# A Helical Minibinder Against Sulfobacillus Lumazine Synthase

The starting design was a 65-residue minibinder whose two helices lay against 6,7-dimethyl-8-ribityllumazine synthase from Sulfobacillus. All structures and all changes in binding described here came from computation, with no measurement behind them.

Target sequence: MAEHQGFLMTHPGQRWAIVVSRFNQRVTDRLLEGAVDTLIRHGVPADAVDVFWTPGAFEIPNMVHYLLNGNKKYAAIITLGAIVRGETPHFDFIAASTSSALADLNRHSNIPVIFGILTCDTMAQAEDRADGKAGNKGAEAALAAIEMADLHYRLKD

Starting binder: MISRRRRRRIASRLYRAAHKRMVALFEEMQRRRGRGGGSEEDARAMKRMRELNRLKRFLLRLMRQ

In silico complex, binder last:
């Protein structure tokens, strides 16, 4: 039996994309900081990280699709956003459509698309997951991206 | 008992050290491949890398507490 796992390590020459929504920016700024810090801590040069801002979470799948069909090759695409009931108009629609679109993009892509979008009932819950009591979802998303990218890297050739 | 802040600092230092060692092991494996290197040495390096990866995950949990 052969077991394959991705390690929490990056490789020279890898580039990383982060697609982050501006809506609820007080939260998503913290998610972005956590994701970028995590990448840098694992040896990623700052100039190897491309950050793409969208107005809201609904636009994230469109930006991901654009990047997947572009000429740049990323080791992974990290998506960050905050969808909060009561703060996000049409919460159920936005959460469902965004999640479904990203799941579809991920399974039809040769590179990992990481879901780092908070879907919370309250702003307090979202803040707790963006450097509060529950850690930082952006940092967790970057760790998942690193692990999946390393798994893909070591399976090639 | 050590404080939460001090525990996080210790865990962070250990994390960086474990990471550097894991990268060094990987680079050694890559150099051996270029020389037609031994599979037993690669197996030992992989085992050590898995141990270091488990340590890194444990230290991440400590840094969250």
């Amino acid at each position: 039996m052969a077991e394959h796992q991705g390690f929490l390590m990056t490789h020279p020459g890898q580039r990383w994309a982060i697609v982050v929504s501006r809506f609820n920016q007080r939260v998503t700024d913290r998610l972005l900081e956590g994701a970028v810090d995590t990448l840098i801590r694992h040896g990623v040069p700052a100039d190897a990280v491309d950050v793409f801002w969208t107005p809201g979470a609904f636009e994230i799948p469109n930006m991901v699709h654009y990047l997947l069909n572009g000429n740049k090759k990323y080791a992974a695409i990290i998506t960050l956003g905050a969808i909060v009931r009561g703060e996000t108009p049409h919460f159920d629609f936005i959460a469902a459509s965004t999640s479904s679109a990203l799941a579809d993009l991920n399974r039809h892509s040769n590179i990992p698309v990481i879901f780092g979008i908070l879907t919370c009932d309250t702003m307090a819950q979202a803040e707790d997951r963006a450097d509060g009591k529950a850690g930082n979802k952006g940092a967790e998303a970057a760790l998942a991206a690193i692990e999946m990218a390393d798994l893909h890297y070591r399976l090639k050739d | 008992m050590i404080s939460r802040r001090r525990r996080r600092r210790i865990a962070s230092r250990l994390y960086r050290a474990a990471h550097k060692r894991m990268v060094a092991l990987f680079e050694e494996m890559q150099r051996r491949r270029g020389r037609g290197g031994g599979s037993e040495e690669d197996a030992r390096a992989m085992k050590r890398m898995r141990e270091l990866n488990r340590l890194k995950r444990f230290l991440l949990r400590l840094m969250r507490q």

The site combined a loop near the target's N-terminus with neighboring helices. On the binder's first helix, Y15 hydrogen-bonded to target H42, while H19, M22 and F26 lined target M9. On the second, M46, M49, R50 and N53 gathered around target F7. Binder N53 and K56 hydrogen-bonded to the backbone of target L8, R57 paired with target E147, and L60 rested against target L143.

Each round made one or more swaps in the baseline, the best design up to that point.

## Round 1: N53S

With N53S, computed binding went down sharply. The asparagine on the second helix had contacted target F7 and hydrogen-bonded to the L8 backbone, whereas serine only grazed L8. The binder shifted, and its R50 lost contact with F7. Serine was probably too short to stand in for the amide.

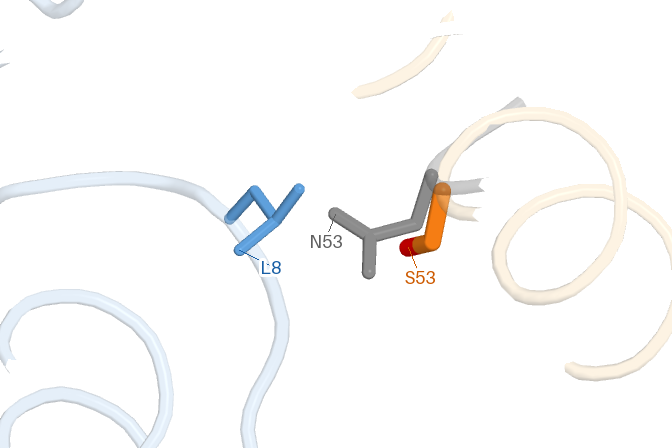
N53S beside target L8, with the old binder laid onto the new pose, the old side chain gray, the new one orange and target residues blue. These views use one predicted model apiece and draw its polar contacts as dashes; the description keeps to bonds found in a majority of the models.

## Round 2: H19F

H19F scored far below the baseline. On the first helix, phenylalanine met target M9 and H42 just as histidine had, so the contacts do not explain the drop. The larger ring or the loss of polarity may have mattered.

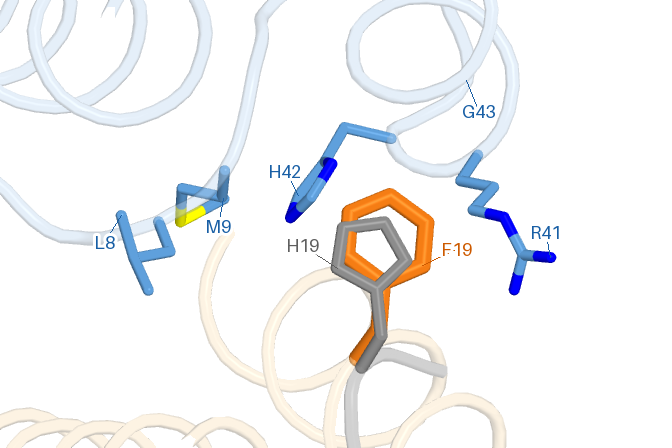
H19F among target L8, M9, R41, H42 and G43.

## Round 3: F26Y

F26Y left predicted binding essentially unchanged and was not kept. Tyrosine retained the first helix's contacts with target M9 and H11 but lost Y153, and its hydroxyl found no hydrogen-bond partner.

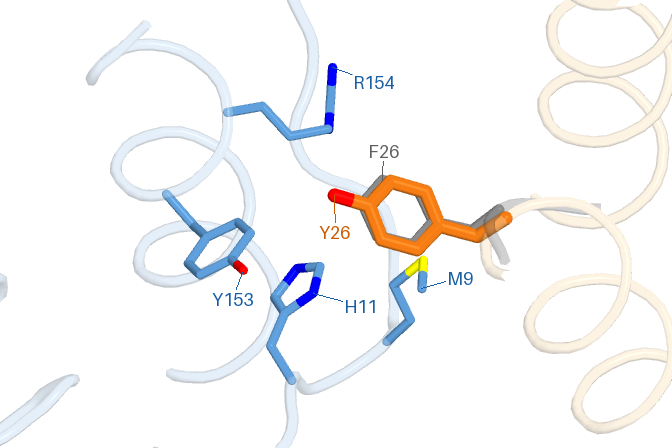
F26Y with target M9, H11, Y153 and R154.

## Round 4: N53I

The calculation disfavored N53I. Isoleucine leaned against target L8 but gave up F7 and the backbone hydrogen bond, which a hydrocarbon side chain cannot make. The pose shifted, as it had with serine, suggesting that asparagine helped hold the binder in register with the loop.

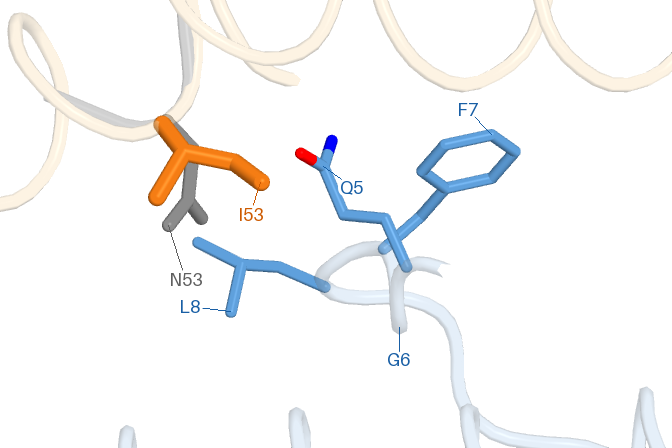
N53I near target Q5, G6, F7 and L8, with the old binder laid onto the new pose.

## Round 5: Y15R, M22F, R50F, R64L

Together, Y15R, M22F, R50F and R64L were expected to reduce affinity greatly. The variant could not be placed reliably, leaving its contacts unknown. The original binder residues had engaged target H42 (Y15), F7 and M9 (M22), F7 (R50) and, faintly, E140 (R64). No one swap could be blamed.

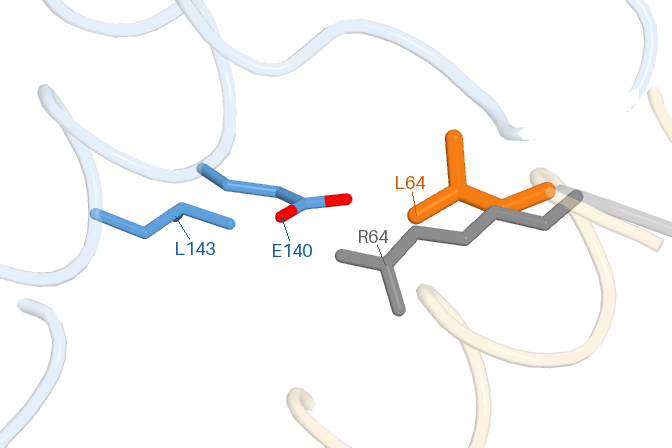
R64L near target E140 and L143, with the variant laid onto the earlier design's pose.

## Round 6: R16D

R16D was expected to enhance affinity. The arginine on the first helix had no lasting target contact, but aspartate formed a salt bridge with target R41, and binder S12 gained hydrogen bonds to the same residue. Offering a negative charge to this positive side chain plausibly anchored that part of the helix. This design became the baseline.

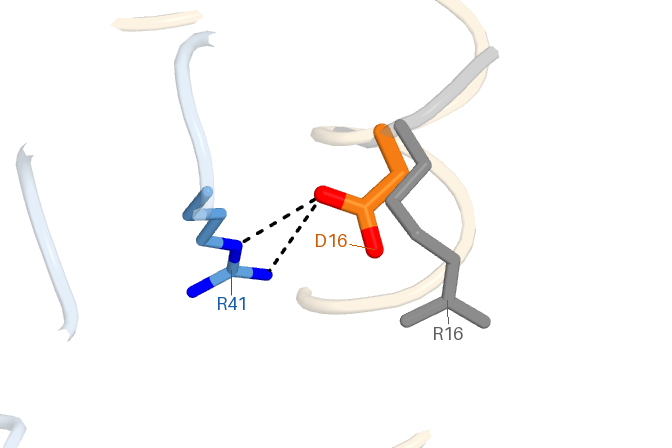
R16D with target R41.

## Round 7: S12G, M22V, M46Q, L60I

The combination of S12G, M22V, M46Q and L60I scored below the new baseline. Glycine kept the backbone hydrogen bond to target R41 but lost the side-chain one. Valine and glutamine both let go of target F7, only brushing M9 and R154 respectively, while isoleucine still met L143. Thinner nonpolar cover over F7 may have contributed.

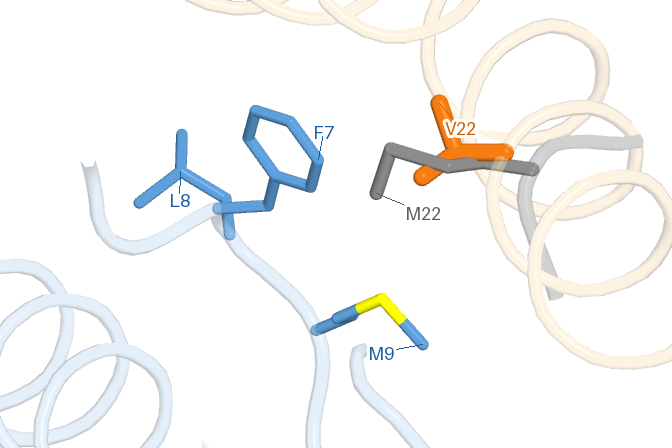
M22V with target F7, L8 and M9.

## Round 8: Y15Q, M46N, M49A, L60I

Computed binding fell steeply with Y15Q, M46N, M49A and L60I, and no dependable pose emerged. The swaps removed the tyrosine facing target H42 and the second helix's methionines beside F7, and reshaped the side chain against L143. Lost nonpolar surface was a plausible cause.

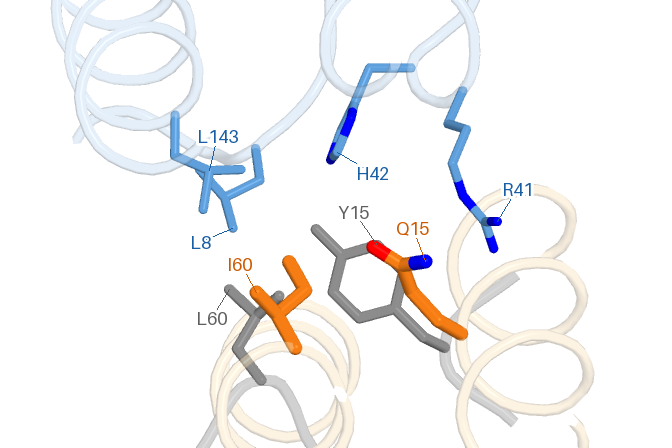
Y15Q and L60I with target L8, R41, H42 and L143.

## Round 9: F26H, R50K, K56M, R57Y

The calculation favored F26H, R50K, K56M and R57Y as a set. Histidine kept target M9 and H11, lost Y153 and added a hydrogen bond to R154. Lysine reached target Q5 as well as F7. Methionine replaced a hydrogen bond to the L8 backbone with nonpolar contact, and tyrosine stayed against L8 while exchanging the E147 salt bridge for a hydrogen bond.

Binder M22 also gained L8, and V23 gained M9. A more hydrophobic setting for L8, with polar partners around it, may explain the gain, although no swap was isolated. All four entered the baseline.

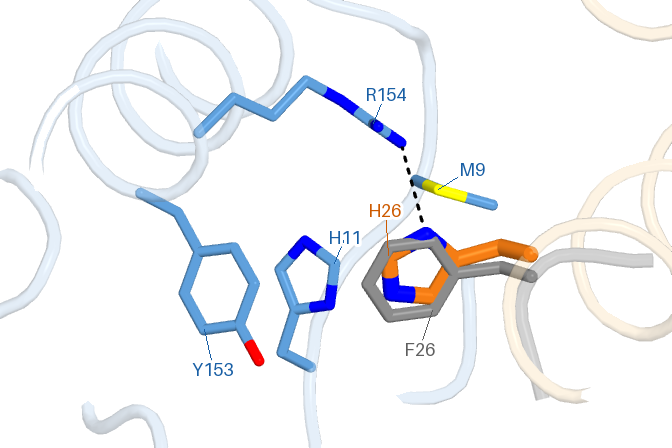
F26H with target M9, H11, Y153 and R154.

## Round 10: E27Y

E27Y scored level with the baseline and was set aside. The glutamate on the first helix had no persistent partner, and tyrosine merely skimmed target T10, H11 and P12, apparently burying too little surface to matter.

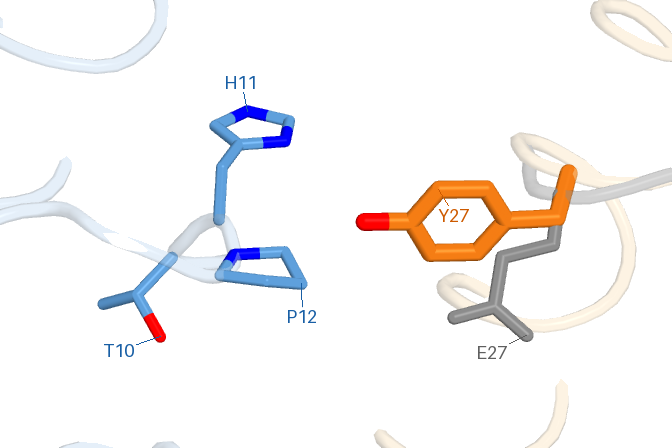
E27Y near target T10, H11 and P12.

## Round 11: M46F, M49W, K50L, R64F

The variant carrying M46F, M49W, K50L and R64F was expected to be a much weaker binder. Its position on the target was uncertain. Rings or a branched side chain had replaced flexible residues around target F7, which may have crowded it. Phenylalanine also could not reproduce the salt bridge that binder R64 made with target E140 in the baseline.

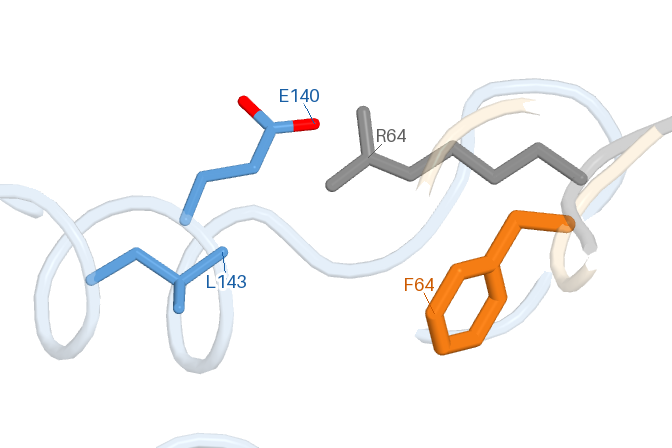
R64F near target E140 and L143, with the variant laid onto the earlier design's pose.

## Round 12: M22L

Predicted affinity held steady with M22L. Leucine lost target L8 but still covered F7 and M9, so a similarly sized hydrophobic residue seemed sufficient here. The baseline kept methionine.

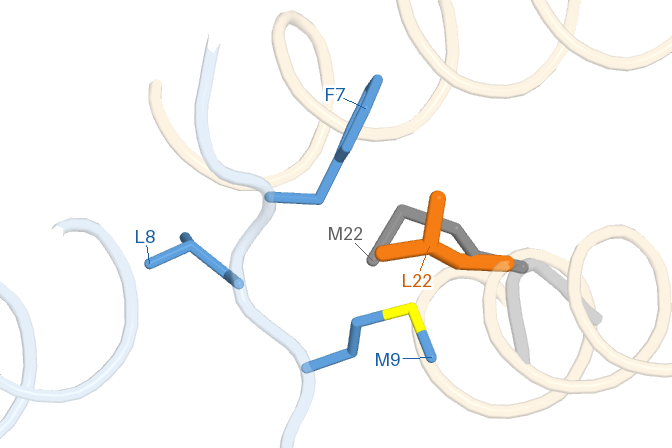
M22L with target F7, L8 and M9.

## Round 13: H26Y, E41A, K50R, N53D

Computed binding went down with H26Y, E41A, K50R and N53D. Tyrosine touched target R154 without histidine's hydrogen bond. Aspartate stayed beside target F7 but bonded to Q5 instead of the L8 backbone, which binder H19 picked up. Arginine kept lysine's contacts, and binder position 41 remained out of contact. The changes at 26 and 53 were the likelier causes.

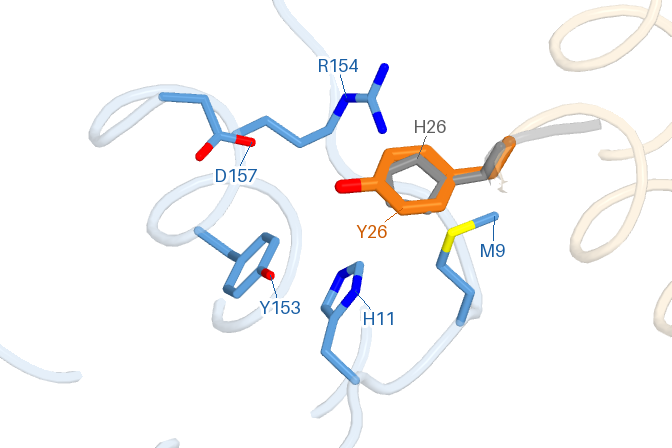
H26Y with target M9, H11, Y153, R154 and D157.

## Round 14: G38D

The calculation was indifferent to G38D, which was not adopted. In the loop joining the binder's helices, neither glycine nor aspartate engaged the target.

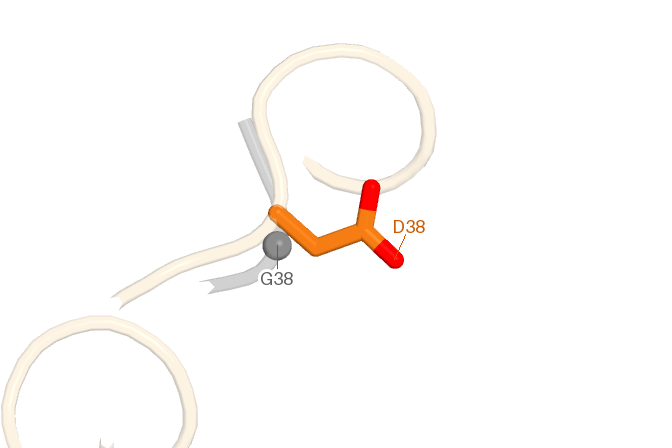
G38D, with no target residue close enough to draw.

## Round 15: M22L, M56F, Y57A, R64A

The set M22L, M56F, Y57A and R64A scored far below the baseline. Leucine now met only target L8, while phenylalanine spread across L8, H42 and L143. Alanine at 57 lost L8 and the E147 hydrogen bond, and alanine at 64 traded the E140 salt bridge for contact with G135. Since M22L alone had been neutral, the second-helix swaps were probably involved.

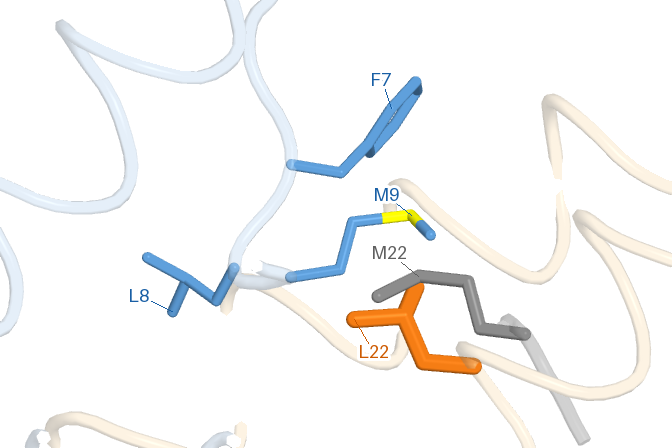
M22L with target F7, L8 and M9.

## Round 16: H19Y, M49Y, L60D, R64N

A large loss of affinity was predicted for H19Y, M49Y, L60D and R64N. Y19 added contact with target M9 and a hydrogen bond to the H42 backbone, but Y49 lost M9 and N64 lost the E140 salt bridge. D60 set a charge against hydrophobic target L143, and binder K50 left Q5 and F7 for E3. Any of these could have contributed, and the larger ring at 19 recalled round 2.

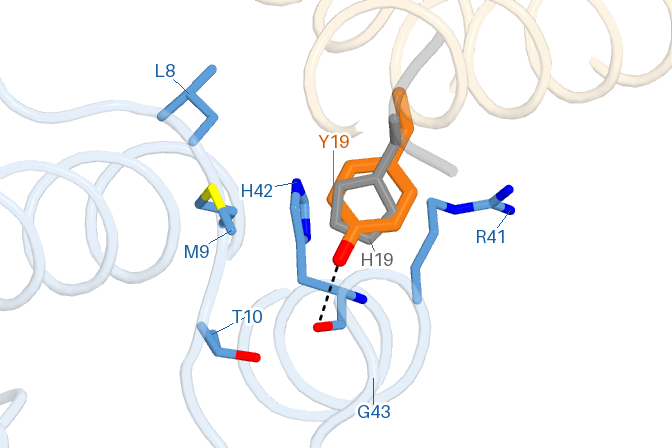
H19Y among target L8, M9, T10, R41, H42 and G43.

## Round 17: L14Q

L14Q made no appreciable difference to computed binding and was dropped. Neither side chain at this first-helix position held the target, so the added polarity had little to act on.

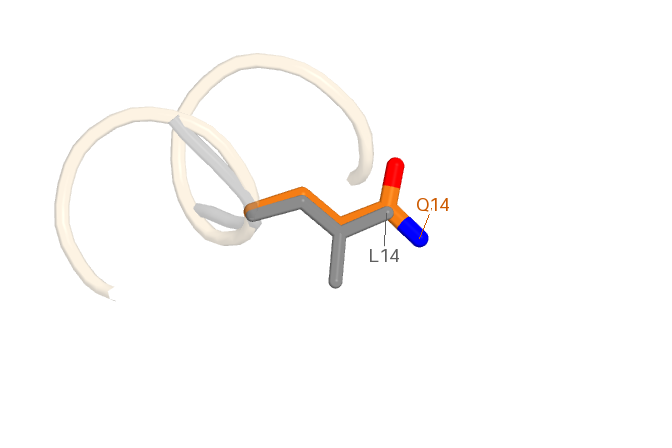
L14Q, with no target residue within drawing range.

## Round 18: A45N

With A45N, the design scored about the same, and the baseline stood. Although next to binder M46 on the second helix, this position made no stable target contact with either residue.

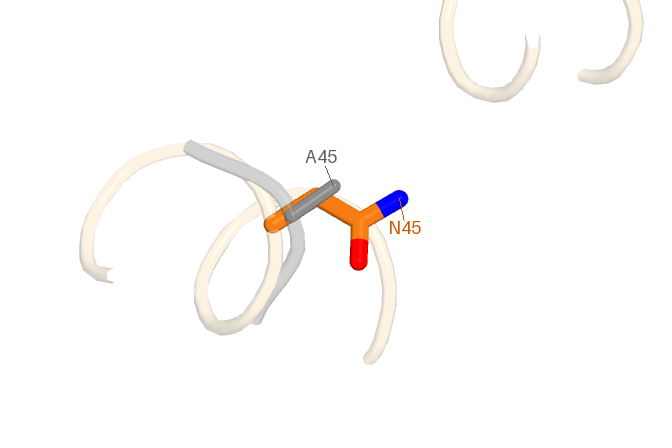
A45N, with no target residue near enough to show.

## Round 19: Q30E

Q30E was expected to leave affinity roughly where it was and was not retained. Like glutamine before it, glutamate on the first helix found no lasting partner on the target.

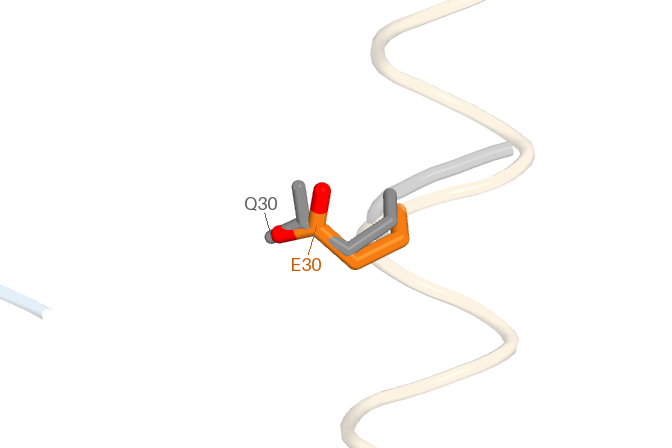
Q30E, with no target residue close enough to appear.

## What the target asked of a binder

The best design came from round 9 and carried R16D, F26H, R50K, K56M and R57Y. It was predicted to bind more strongly than the start, with a confidently modelled interface.

Final binder: MISRRRRRRIASRLYDAAHKRMVALHEEMQRRRGRGGGSEEDARAMKRMKELNRLMYFLLRLMRQ

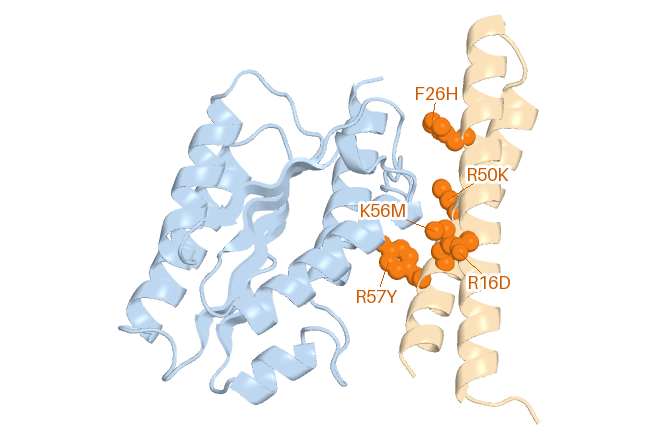
The final complex, with the target pale blue, the binder pale orange and side chains that differ from the start as orange spheres.

The predictions favored a mostly nonpolar sleeve around target F7, L8 and M9, supplied by binder M22 (or leucine), V23, M46, M49, K50, M56 and Y57, with hydrophobic L60 against target L143. Within it, they preferred asparagine at binder 53, bonded to the L8 backbone, and histidine at 19, beside target H42.

Around the edges, they favored complementary polar groups. The clearest case was aspartate at binder 16 opposite target R41, supported by S12. The best design also paired binder Y15 with target H42, H26 with R154, Y57 with E147 and R64 with E140, though none of these pairings was tested alone.

The calculations argued against serine or isoleucine at binder 53, a larger ring at 19, and combinations that stripped away or bulked up the side chains around target F7. Swaps at binder 14, 27, 30, 38 and 45, outside the main interface, offered no predicted gain.